# Varying an antibody Fv against 6-carboxy-5,6,7,8-tetrahydropterin synthase

The target was 6-carboxy-5,6,7,8-tetrahydropterin synthase from Acidobacteriota.

Target sequence: MAITLSLRRPFVADHFHDLPGFQEDRHGHNWEVEAAVELASEAGEPAFAQALDTWVEAVDYRLLNDLPALAGRNPTAELLAEQAFLHLKDAALEPRWVRIREKANYWALCHAEMTP

Starting Fv: VH: EVQLVQSGAEVKKPGSSVKVSCKASGYTFRRYALSWVRQAPGQGLEWMGVIIPRSGTTNYAQKFQGRVTITADESTSTAYMELSSLRSEDTAVYYCARYDKNYIGLLAYWGQGTLVTVSS VL: NFMLTQPHSVSESPGKTVTISCTRSSGSISPYVLQWYQQRPGSAPTTVIYEGNKRPSGVPDRFSGSIDSSSNSASLTISGLKTEDEADYYCQSVNPFTGILVFGGGTKLTVL

All structures here were computed, so read every effect on binding as a prediction rather than a measurement.

## The CDR3 loops and their neighbors

Round 1 mutated D to Q at heavy position 100 and F to Q at light position 97, numbering each chain sequentially. Think of this pair as a predicted downgrade to binding. In the template (the best design so far), heavy D100 had no stable contact, while light F97 lay against the target's helical residues T54, A58 and H87. The variant could not be placed reliably on the target. A polar amide may have been a poor substitute for the nonpolar ring, but neither mutation was tested alone. Both were dropped.

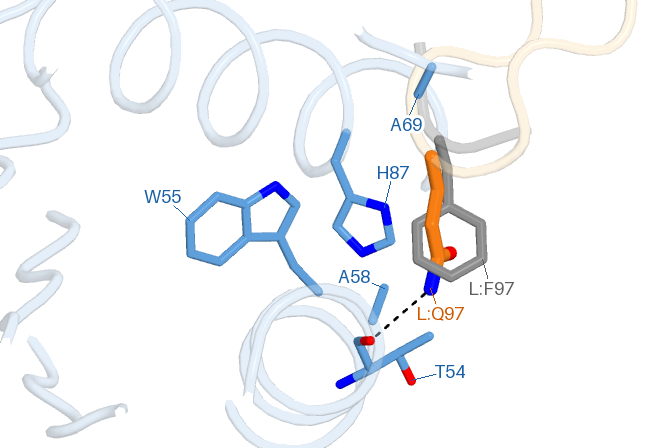
F to Q at light position 97, with the old side chain gray, the new one orange, and target T54, W55, A58, A69 and H87 blue. In every panel, a dashed line is a polar contact in that particular model; the text counts only contacts that most of the models share.

Round 2 changed S to R at heavy position 55 and Y to F at heavy position 99. The model said these mutations weakened the interface, so the template stayed. Heavy S55 had only grazed target D66, and heavy Y99 had rested on target A71. Arginine near an acid can look attractive, but no dependable bound structure emerged to show whether its bulk or the missing tyrosine hydroxyl mattered.

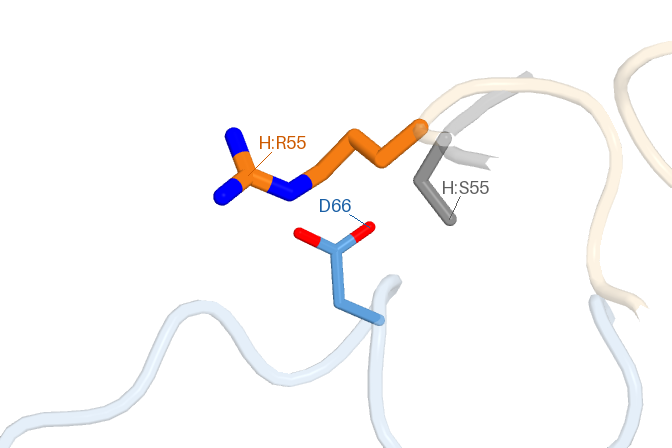
S to R at heavy position 55, beside target D66.

Round 3 combined I to D at heavy position 104, G to F at heavy position 105 and Y to W at light position 32. The prediction: weaker binding, and no change of template. Heavy I104 had packed against target E82 and light Y32 against target L86, while heavy G105 had no regular partner. The new binding geometry was uncertain. Aspartate may have repelled target E82, or the added rings may have crowded the loops.

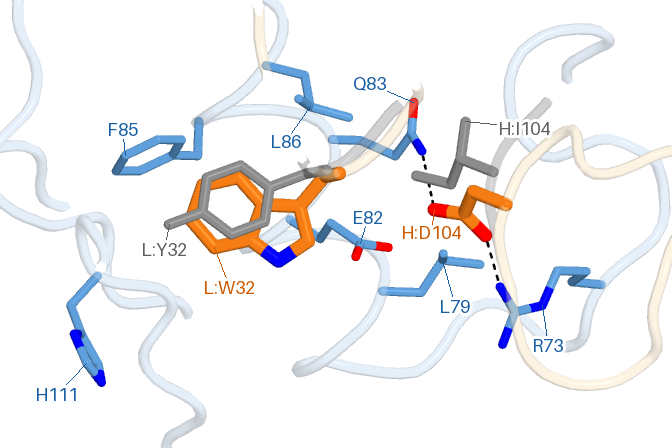
I to D at heavy position 104 and Y to W at light position 32, near target R73, L79, E82, Q83 and L86.

Round 4 mutated R to G at heavy position 31 and I to F at heavy position 52. With these in place, the modeled binder appeared to underperform the template, and it was set aside. Heavy R31 had formed a salt bridge with target D18, and heavy I52 had sat against target G72. Glycine could not keep that bridge, a plausible cost, although without a trustworthy pose the phenylalanine's part remained unknown.

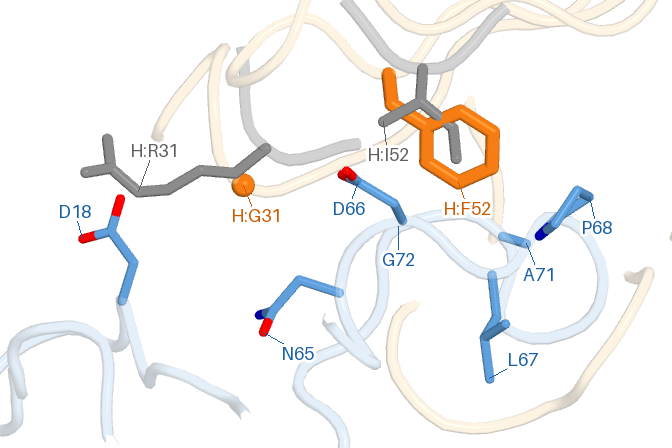
I to F at heavy position 52 and R to G at heavy position 31, with target D18, D66, P68, A71 and G72.

## Light CDR3 and the target helices

Round 5 made a single mutation, F to L at light position 97. Following it, the binder was predicted to bind far more strongly, and it became the template. Leucine kept the contacts with target A58 and H87 but met W55 instead of T54. Elsewhere, heavy I52 and T57 gained packing against target D66 and P68, respectively, and heavy N102 gained a backbone hydrogen bond to target R73. The smaller, still nonpolar side chain probably fitted the helices better and let the whole Fv settle.

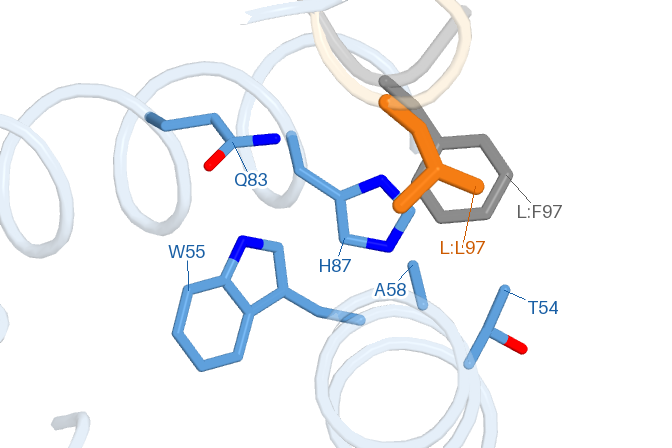
F to L at light position 97, among target T54, W55, A58, Q83 and H87.

Round 6 changed Y to R at light position 32 and P to V at light position 96. Think of these as an expected upgrade to binding; both were carried forward. Light R32 still lay against target L86 and added a salt bridge to target E82, showing how arginine can offer both a nonpolar stem and a charged tip. Light V96 kept proline's packing with target L86 and H87, while its backbone hydrogen bond moved from target Q83 to D90. The salt bridge was a likely contributor, but the pairing left the credit shared.

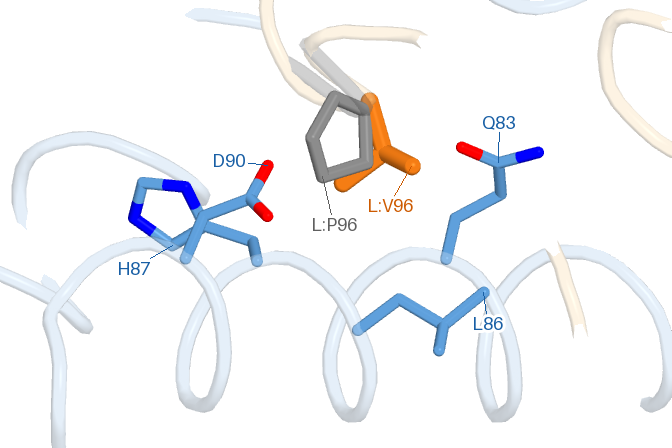
P to V at light position 96, with target Q83, L86, H87 and D90.

Round 7 mutated R to Q at heavy position 30 and L to Y at light position 97. The model said the pair greatly weakened the interface, and neither was kept. Heavy Q30 lost arginine's salt bridge to target D18. Light Y97 touched target T54, A58 and H87 but missed W55, just as phenylalanine had, suggesting that aromatic rings fitted poorly here. Light E51 also came close to target E82, bringing like charges together.

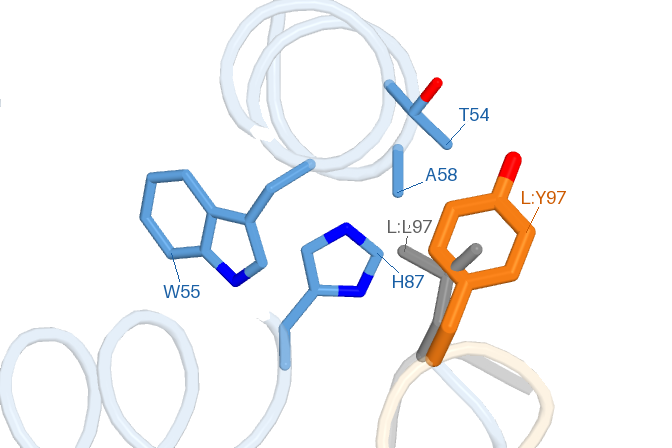
L to Y at light position 97, with target T54, W55, A58 and H87.

## Heavy CDR2 and both CDR3 loops

Round 8 changed I to H at heavy position 52 and N to Y at heavy position 59. The computed effect: weaker binding, so the template stood. Heavy H52 traded packing with target D66 for contact with A71 and a hydrogen bond to the G72 backbone. Heavy Y59 stayed against target P68 and added a hydrogen bond to the D66 backbone. However, heavy T57, heavy K101 and light L97 lost contacts with target P68, G72 and T54, respectively. The new hydrogen bonds apparently did not repay that disruption.

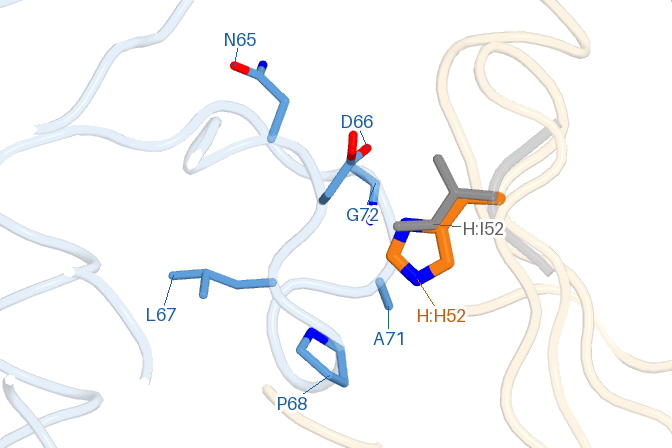
I to H at heavy position 52, near target D66, P68, A71 and G72.

Round 9 mutated V to F at light position 96 and G to L at light position 99. With both in place, predicted binding fell far short of the template's, and they were discarded. Light V96 had fitted against target L86 and H87, while light G99 had just brushed target A69. The variant found no convincing binding arrangement. Both mutations added bulk, so crowding was plausible, as was a loop distorted by losing its glycine.

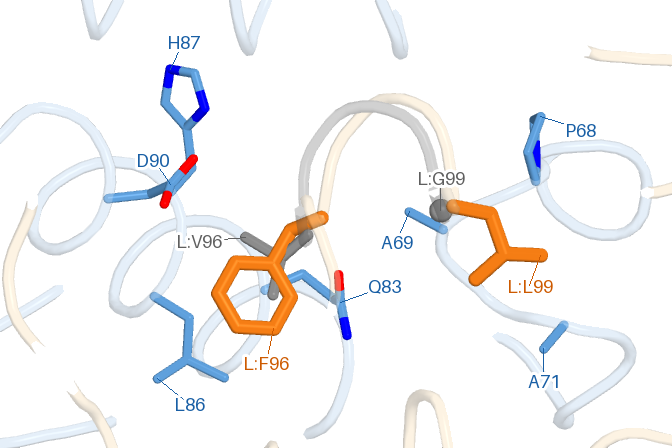
V to F at light position 96 and G to L at light position 99, with target A69, Q83, L86, H87 and D90.

Round 10 altered the heavy chain with T to V at position 57, K to N at position 101 and I to W at position 104. Following these mutations, the binder was expected to bind more strongly, and it became the template. Heavy I104 had touched target R73 and E82; tryptophan spread across target L70, L79, E82, Q83 and L86 and hydrogen-bonded to E82. Heavy V57 reached target D66 as well as P68. Heavy N101 stayed against target R73 and made a backbone hydrogen bond to it, replacing lysine's bond to target G72. Covering a leucine-rich patch with an indole probably helped, though no mutation was isolated.

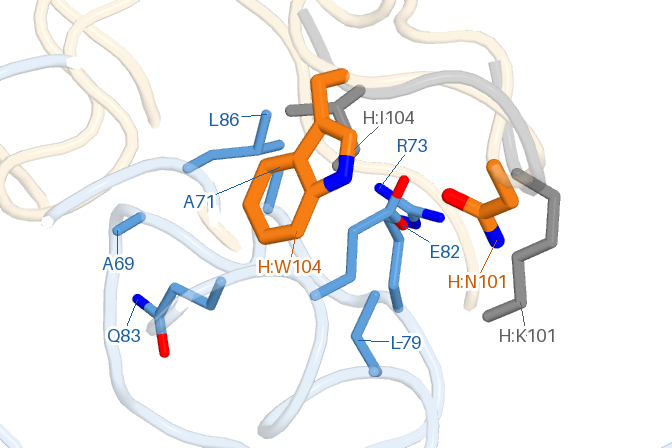
I to W at heavy position 104 and K to N at heavy position 101, with target R73, L79, E82, Q83 and L86.

## Around target L86, R73 and D18

Round 11 changed S to A at light position 30 and V to A at light position 94. Think of these as roughly neutral for predicted binding; the template was retained. Before and after, light position 30 only skimmed target L86, and light position 94 only skimmed target D90, so little was probably at stake. Light V33 gained packing with target L86 without evident benefit.

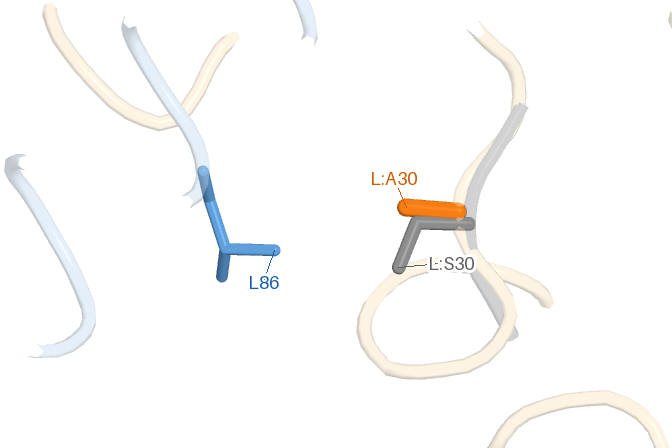
S to A at light position 30, beside target L86.

Round 12 mutated R to N at heavy position 30 and N to Q at heavy position 101. The model said the interface remained about as strong, and neither was adopted. Heavy Q101 reproduced asparagine's contacts with target R73, to which heavy N102 added a backbone hydrogen bond. Heavy N30 gave up the salt bridge to target D18. Tolerance of that loss hinted that light Y97 had been the larger problem in round 7.

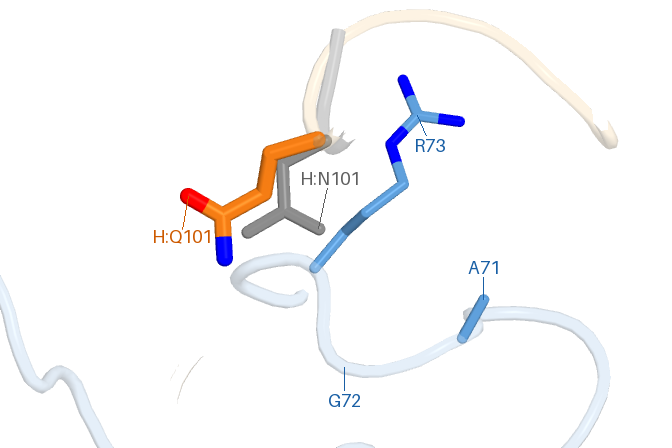
N to Q at heavy position 101, with target A71, G72 and R73.

Round 13 changed N to D at heavy position 102. The prediction: binding essentially unchanged, so the template held. Either residue made only glancing contact with target R73. A nearby opposite charge seemed to offer little without forming a salt bridge.

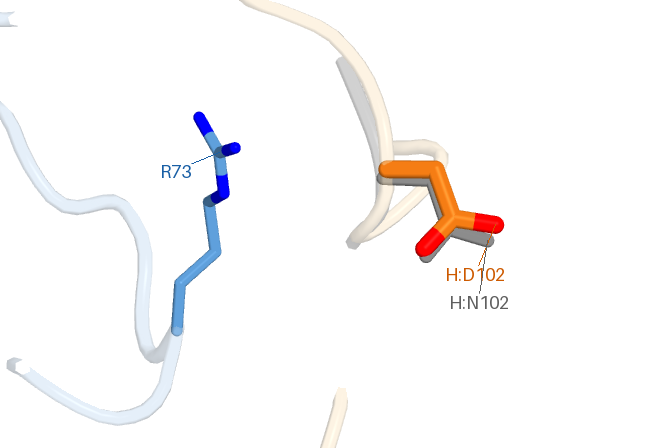
N to D at heavy position 102, beside target R73.

Round 14 mutated R to S at heavy position 54. With serine in place, the modeled binder appeared to match the template, which was kept. Arginine had packed against target F16 and D18 and formed a salt bridge with the latter; serine made no lasting contact. Heavy I52 meanwhile shifted from target D66 to A71. Heavy R30 and R31 also paired with target D18 in the template, perhaps making heavy R54 redundant.

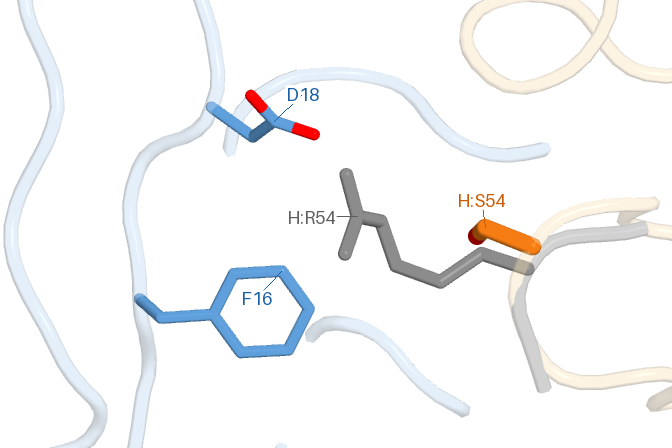
R to S at heavy position 54, with target F16 and D18.

## The whole interface

The best design came from round 10 and was predicted to bind far better than the start. Its light chain carried Y to R at position 32, P to V at position 96 and F to L at position 97. Its heavy chain carried T to V at position 57, K to N at position 101 and I to W at position 104.

Final Fv: VH: EVQLVQSGAEVKKPGSSVKVSCKASGYTFRRYALSWVRQAPGQGLEWMGVIIPRSGVTNYAQKFQGRVTITADESTSTAYMELSSLRSEDTAVYYCARYDNNYWGLLAYWGQGTLVTVSS VL: NFMLTQPHSVSESPGKTVTISCTRSSGSISPRVLQWYQQRPGSAPTTVIYEGNKRPSGVPDRFSGSIDSSSNSASLTISGLKTEDEADYYCQSVNVLTGILVFGGGTKLTVL

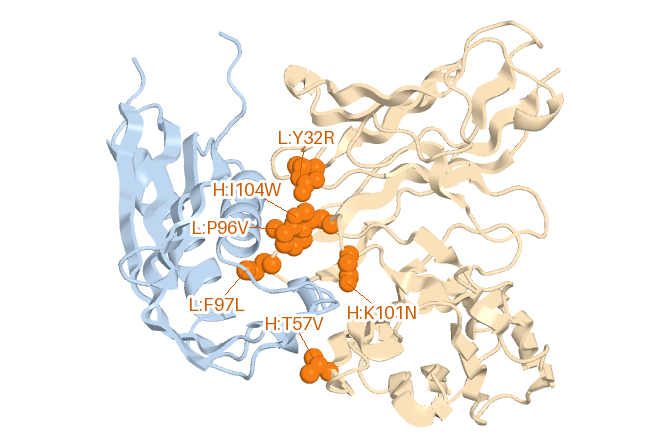
The final complex, with the target pale blue, the binder pale orange and side chains differing from the start as orange spheres.

The predictions most clearly favored a medium aliphatic side chain, leucine, at light position 97, against target W55, A58 and H87. In combinations, they favored a large aromatic at heavy 104 over the target's leucines, arginine at light 32 beside target E82, compact valines at light 96 and heavy 57, and an amide at heavy 101. Arginines surrounded target D18, though heavy R30 and R54 each seemed dispensable.

They disfavored variants with aromatic or polar residues at light 97, extra bulk at light 96 and 99, rings at heavy 52, glycine at heavy 31 or an acid at heavy 104. Most of those warnings came from mutations made together, so they applied less firmly to any one position.